# Engineering a Nanobody Against a Bacterial Pathogenicity Locus Protein

The target was a bacterial protein annotated as Pathogenicity locus.

Target sequence: MSEADREKAAKRRLEAVTSSFMRVPRLPVDVARDLLDAGYGHLDQLSGRSAESLLAEIKKRNPEANTTHLAALRLAIYVAETPSPDPKLLFLDCWQQAK

Starting nanobody, numbered sequentially along the chain: EVQVVESGGGLVQPGGSLRLSCAASGFSSSFSDIFLAWYRQAPGNQHERVAIILPSGTTLYRDSVKGRFTISRDNAKNTGYLQMNSLKSEDTAVYYCATSTGTASLRERGFQYWGQGTQVTVSS

Predicted complex (target, then binder):
Amino acid sequence: MSEADREKAAKRRLEAVTSSFMRVPRLPVDVARDLLDAGYGHLDQLSGRSAESLLAEIKKRNPEANTTHLAALRLAIYVAETPSPDPKLLFLDCWQQAK
Amino acid sequence: EVQVVESGGGLVQPGGSLRLSCAASGFSSSFSDIFLAWYRQAPGNQHERVAIILPSGTTLYRDSVKGRFTISRDNAKNTGYLQMNSLKSEDTAVYYCATSTGTASLRERGFQYWGQGTQVTVSS
């Protein structure tokens, strides 16, 4: 891996960890990276969107994204739309599909 | 076409119980992936959310009904329920079943499909 490739990877990681998506508790950094890659720069842009639609957009660039990402997207949308989120709902397990 | 129909309302004395049902049909996705909530509206008041059950089974209740009401679902029957115990006059309202597919919005406007309501009256 070239020095330039390492620098790009570090910059992309830094962008994700400093994004407003990280205001969502327990949101995986890789999900924040996928949102940024799909063109979403701020948490507020998720308001009013469907988690399934976001997943479809993310899959255009990351084909390995799947339904396990869906819970994270649902939580992010909830936080984006809710000024005072209920702490009971700030866990990924709350947003998973039916078992 | 999606249909949501409530039933089980009626007249009951304070301290009594009722079980509301919410029959849902016509969804393109599985009922098990539906977000389901009970709202109520008394005359002169706004809608207020009473309870919600997420596809995961996670439930959330309005503080005034905690310990008295239980939301549940039977995915095999495409039906949600609200068991209401220890009813009080303040619980008198029209109760609505509200459903949403695939979205995480838990605001009232985020629920796409609503029943026409069932009246619950708690009176001595």

All structures and binding outcomes here were computed, and none was measured.

## CDR3 and the surface around target Arg74

Trial 1 made two substitutions in the binder's CDR3 loop, T101R and A104G. Thr101 had no steady target contact, while Ala104 rested against target Arg74 and Trp95. The pair improved predicted binding and became the baseline, the design on which the next trial was built. Arg101 formed a salt bridge with target Glu52, Gly104 only grazed the surface, and binder Thr103 gained a backbone-to-backbone hydrogen bond with target Ala51. Either the new charge or glycine's flexibility could have helped seat the loop.

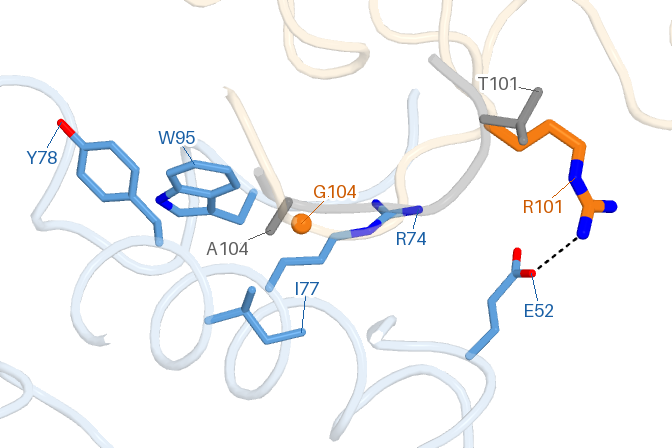
A104G and T101R, with old side chains in gray, new ones in orange, and target Glu52, Arg74, Ile77, Tyr78 and Trp95 in blue. Only one of the repeated predictions is pictured each time, with dashes for its possible hydrogen bonds; the discussion ignores those that don't recur across predictions.

Trial 2 introduced R107S, where binder Arg107 lay against target Glu81. Relative to the baseline, modelled binding was about unchanged, and the substitution was not kept. Ser107 scarcely reached Glu81, and binder Arg101 lost its salt bridge with target Glu52. Apparently neither that bridge nor the long side chain at 107 was essential.

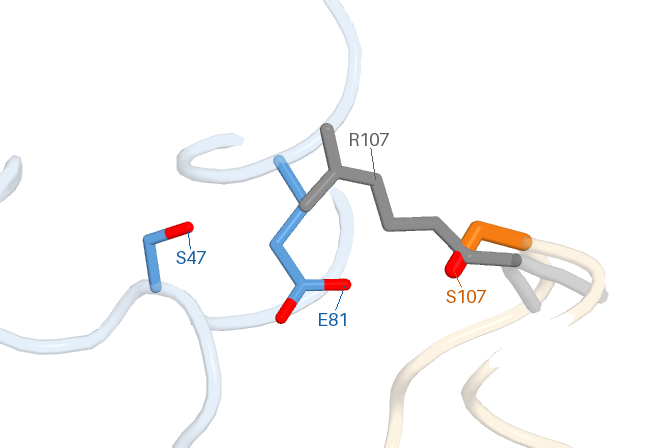
R107S beside target Ser47 and Glu81.

Trial 3 combined G102T and G104N. The backbone of binder Gly102 had hydrogen-bonded to target Arg74, and Gly104 had brushed target Arg74, Ile77, Tyr78 and Trp95. The variant lost predicted affinity and was set aside. Both new residues made only glancing contacts. The salt bridges from binder Asp33 to target Arg74 and from binder Arg101 to target Glu52 disappeared, as did the packing of binder Thr103 on target Ser50. A side chain at one or both positions probably disturbed the loop's fit.

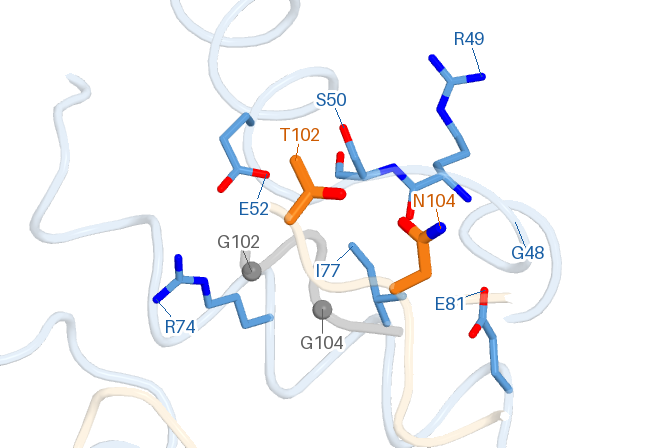
G102T and G104N among target residues including Arg49, Ser50, Glu52, Arg74 and Ile77.

## CDR2 and the patch at target Leu89 and Trp95

Trial 4 made L54F and L60I in CDR2. Binder Leu54 had touched target Trp95, and Leu60 had touched target Asp86 and Leu89. In the predictions, the pair appeared to boost binding, and both substitutions joined the baseline. Phe54 spanned target Leu89 and Trp95, while Ile60 settled against target Lys88 and Leu89, plausibly covering this largely hydrophobic patch better. Elsewhere, the backbone of binder Arg101 hydrogen-bonded to target Arg74, and that of Gly104 to the backbone of target Tyr78, although binder Asp33 lost its salt bridge. The trial did not separate the two substitutions' effects.

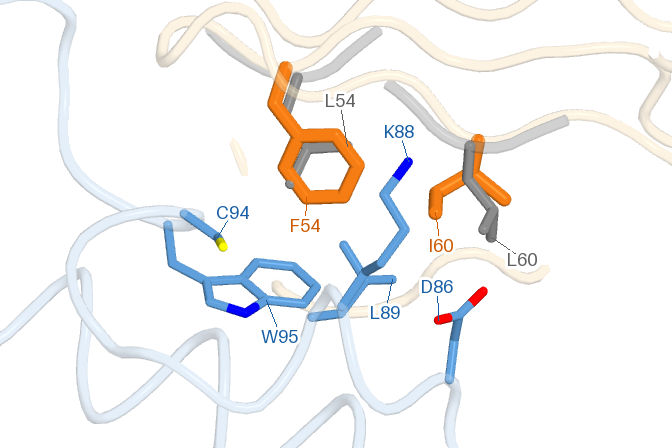
L54F and L60I with target Asp86, Lys88, Leu89, Cys94 and Trp95.

## CDR1 and CDR3, from the target's tail to Glu81

Trial 5 paired S32I with G104V. Binder Ser32 had lightly touched target Ala98, and Gly104 had held its backbone hydrogen bond with target Tyr78. Together the substitutions greatly worsened predicted binding and were discarded. The variant could not be placed confidently on the target, so no new contacts could be read. Branched valine may have crowded the loop, though Ile32 could also have contributed.

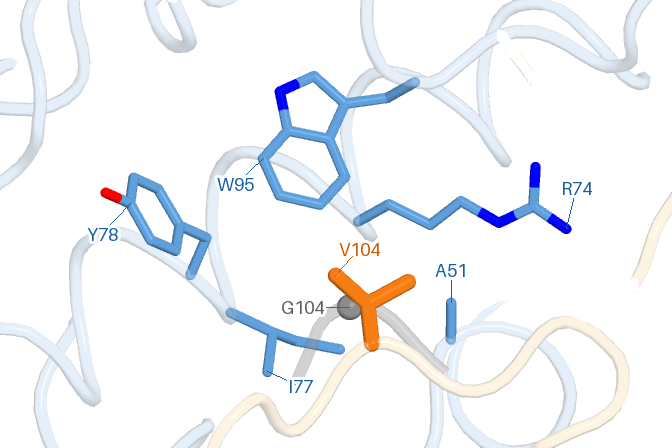
G104V near target Ala51, Arg74, Ile77, Tyr78 and Trp95.

Trial 6 introduced D33S and R101T. Binder Asp33 had rested on target Gln97, and the backbone of Arg101 had bonded to target Arg74. Modelled binding deteriorated relative to the baseline, which was retained. Both new residues made backbone hydrogen bonds to Gln97, but binder Phe35 left Arg74, and binder Ser56 lost its hydrogen bond to the backbone of target Cys94. The new bonds seemingly did not repay those losses.

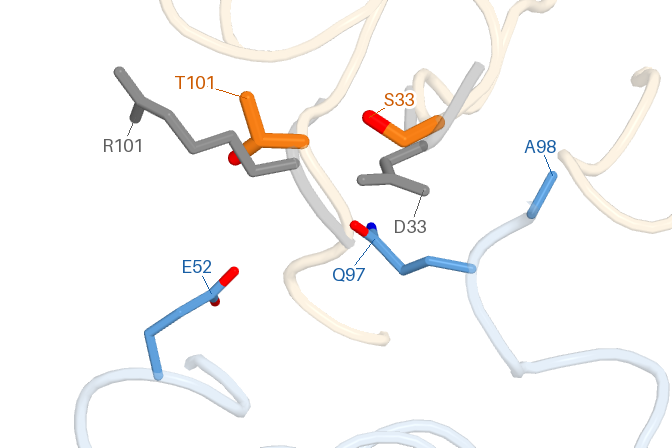
D33S and R101T with target Glu52, Gln97 and Ala98.

Trial 7 combined D33T, at the same contact with target Gln97, and S105Y, where binder Ser105 hydrogen-bonded to target Glu81. The result was a large loss of predicted affinity, and neither substitution was kept. No reliable binding geometry emerged. Tyrosine carries its hydroxyl much farther out than serine and may not have fitted beside Glu81, but its effect was not isolated.

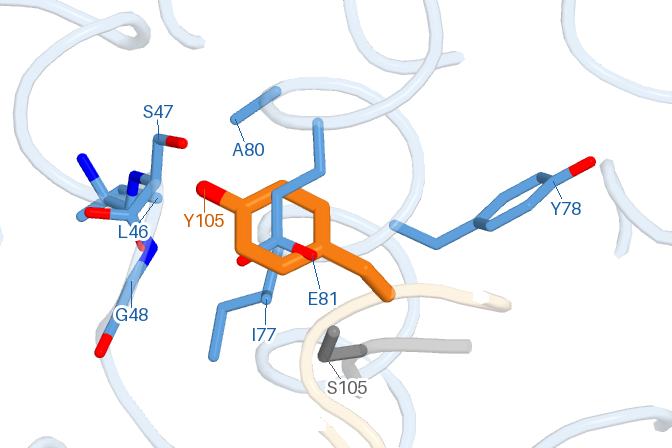
S105Y, laid onto the earlier design's pose, near target Ser47, Ile77, Tyr78 and Glu81.

## The helical surface from target Arg74 to Trp95

Trial 8 made the single substitution I60Y, where binder Ile60 sat against target Lys88 and Leu89. By the calculation, it appeared to compromise binding severely, so isoleucine stayed. The modelled complex had no dependable arrangement. A site that had accommodated leucine and isoleucine probably lacked room for a large ring with a polar tip.

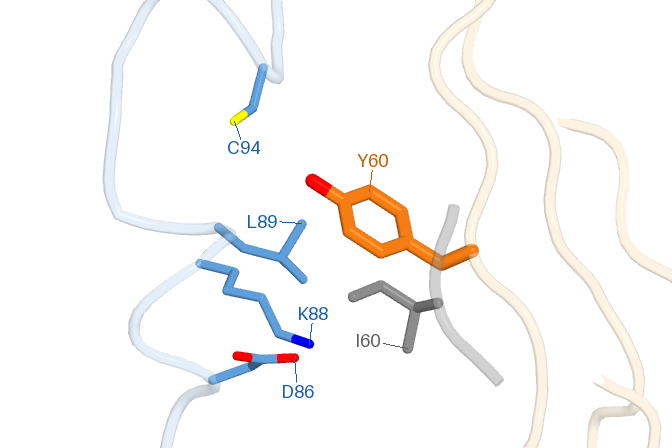
I60Y beside target Asp86, Lys88, Leu89 and Cys94.

Trial 9 paired G102V with L106Y. Binder Gly102 had bonded through its backbone to target Arg74, and Leu106 had nestled against target Tyr78 and Trp95. This pair made predicted binding far worse and was dropped. The binder's position became uncertain. Valine may have restricted the loop's backbone, or tyrosine may have overfilled the space beside the target's aromatic rings.

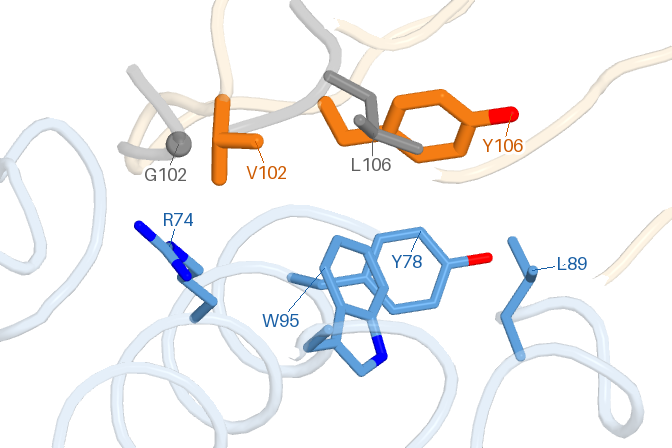
G102V and L106Y with target Arg74, Tyr78, Leu89 and Trp95.

Trial 10 introduced D33P and G104W, replacing the binder residues that touched target Gln97 and bonded to target Tyr78, respectively. Against the baseline, modelled binding deteriorated sharply, and the variant was rejected. The binder shifted, leaving Pro33 without a steady contact and Trp104 against target Arg74, Trp95, Gln96 and Gln97. Binder Phe54 gained contact with target Cys94, but Ser56 lost its hydrogen bond there, and Phe35 parted from Arg74 and Trp95. The bulky indole may have displaced Phe35, making its own contacts at the expense of existing ones.

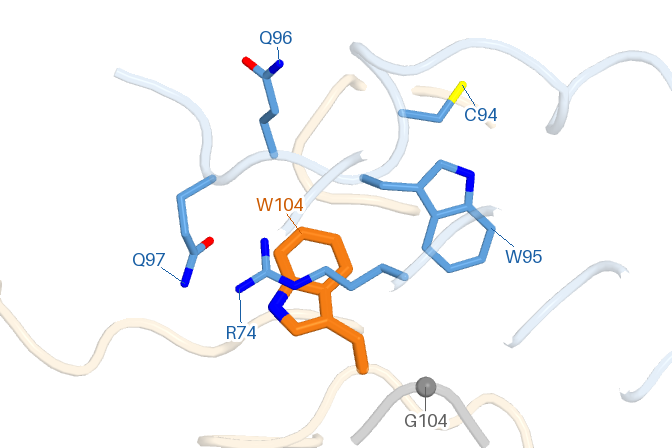
G104W, with the old binder laid onto the new pose, among target Arg74, Cys94, Trp95, Gln96 and Gln97.

Trial 11 made G104A alone, restoring the starting residue where binder Gly104 bonded to the backbone of target Tyr78. The variant showed a large loss of predicted affinity, and glycine remained. No trustworthy placement was found. The close backbone approach probably depended on glycine's small size or conformational freedom. Because alanine had been accommodated in the starting design, its cost seemed to depend on the other substitutions made since.

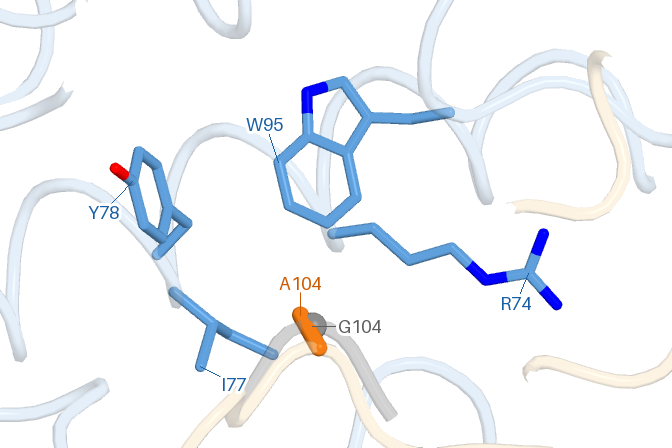
G104A near target Arg74, Ile77, Tyr78 and Trp95.

Trial 12 introduced F54M, where binder Phe54 lay across target Leu89 and Trp95. In the model, this appeared to weaken binding greatly, and it was not carried forward. Met54 touched target Cys94 and Trp95 but missed Leu89, much as the original leucine had. Binder Asp33, Ile60 and Arg101 also lost their respective contacts with target Gln97, Lys88 and Arg74. A rigid ring reaching Leu89 likely steadied the wider interface.

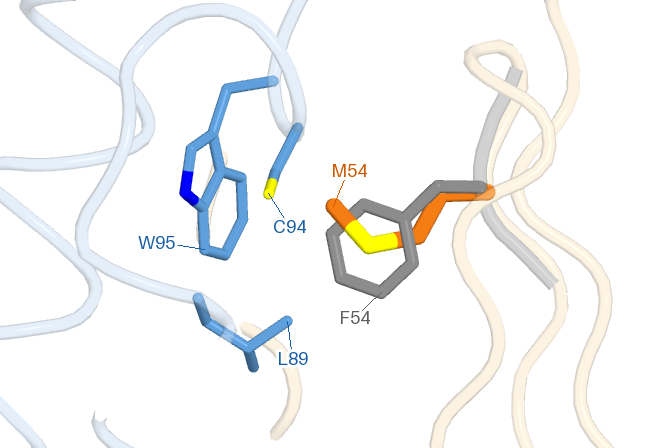
F54M with target Leu89, Cys94 and Trp95.

## CDR1 and target Gln97

Trial 13 made D33N, where binder Asp33 leaned on target Gln97. The substitution improved predicted binding and entered the baseline. Asn33 kept that packing, bonded to Gln97 through its backbone, and used its side chain to hydrogen-bond to the backbone of target Ala98. The backbone bond of binder Arg101 moved from target Arg74 to Gln97. Unlike aspartate, asparagine can donate a side-chain hydrogen bond, which probably suited the exposed backbone of this terminal loop.

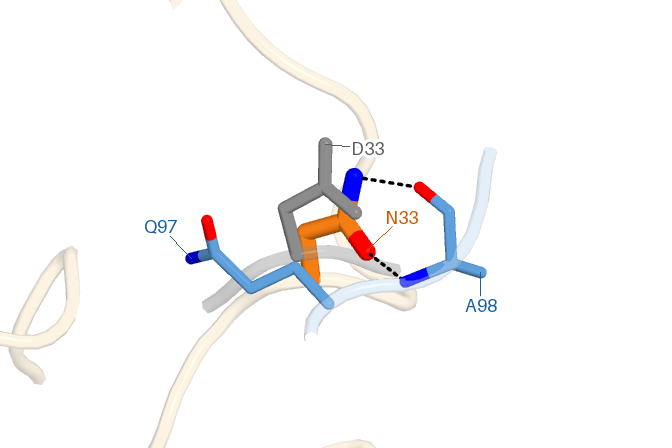
D33N beside target Gln97 and Ala98.

## The CDR3 backbone and target Tyr78

Trial 14 combined R101E and G104E. The backbones of binder Arg101 and Gly104 had bonded to target Gln97 and Tyr78, respectively. Modelled binding fell far below that of the baseline, which stood. The prediction settled on no convincing complex. Losing Gly104 could have sufficed, and the added negative charges may also have been repelled by target Glu52 or Glu81.

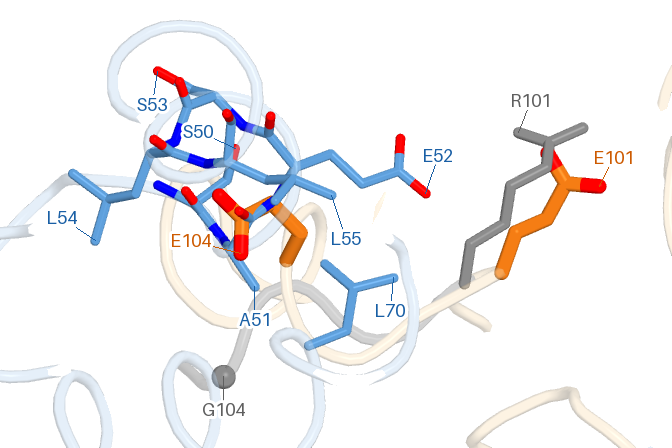
R101E and G104E, laid onto the earlier design's pose, near target residues including Ser50, Ala51, Glu52 and Leu70.

Trial 15 paired I60L with G104V. Binder Ile60 had contacted target Lys88 and Leu89, and Gly104 had bonded to target Tyr78. The variant suffered a steep loss of predicted affinity and was set aside. Its orientation on the target was unresolved. Since leucine had occupied position 60 in earlier complexes, valine was the likelier cause.

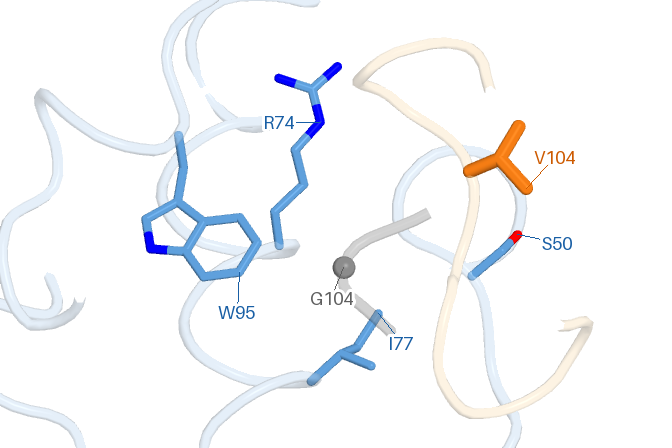
G104V, laid onto the earlier design's pose, with target Ser50, Arg74, Ile77 and Trp95.

Trial 16 applied G104A to the baseline now carrying Asn33, in which Gly104 still bonded to target Tyr78. By the calculation, it again appeared to compromise binding severely, and it was not kept. The binder could not be positioned with confidence, suggesting that the added CDR1 bonds did not offset even a methyl group at 104.

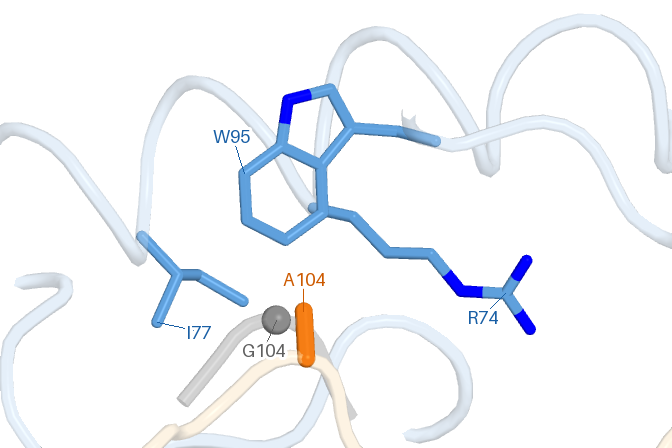
G104A beside target Arg74, Ile77 and Trp95.

## The whole interface

The best design came from trial 13 and carried D33N, L54F, L60I, T101R and A104G. Its interface was modelled with confidence, and its predicted binding was far better than that of the starting nanobody.

Final sequence: EVQVVESGGGLVQPGGSLRLSCAASGFSSSFSNIFLAWYRQAPGNQHERVAIIFPSGTTIYRDSVKGRFTISRDNAKNTGYLQMNSLKSEDTAVYYCATSRGTGSLRERGFQYWGQGTQVTVSS

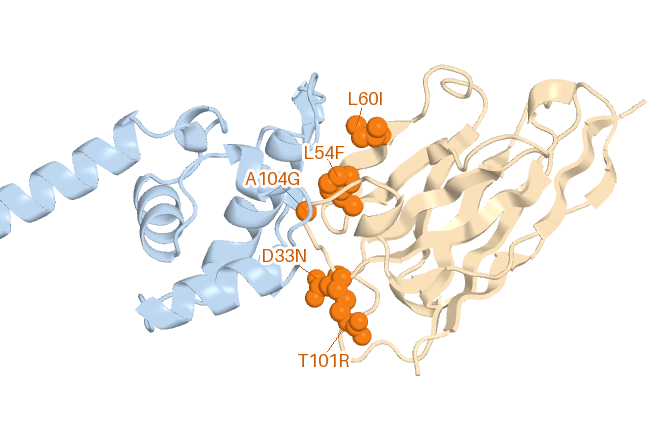
The final complex, with the target in pale blue, the binder in pale orange, and side chains that differ from the start as orange spheres.

The predictions favored a binder that surrounded target Trp95 with hydrophobic side chains: Phe35, which also met target Arg74; Leu106, which also met Tyr78; and Phe54, which reached Leu89. Binder Ile60 extended this patch over target Lys88 and Leu89. Around it, the preferred binder residues were small and polar, with Asn33 at target Gln97 and Ala98, Ser56 at Cys94, and Ser105 at Glu81. CDR3 made many of its bonds through the backbone of residues 101 to 104, where glycine was strongly favored at 104 and, on evidence from paired substitutions only, at 102. Position 107 accepted either arginine or serine.

The predictions disfavored replacing Gly104, exchanging the ring at 54 for methionine, and placing tyrosine at 60. Tyrosine at 105 or 106 was also suspect, though never tested alone. Salt bridges to target Glu52 and Arg74 appeared dispensable, and the modelled interface relied more on fitted hydrophobic packing and hydrogen bonds involving the backbone.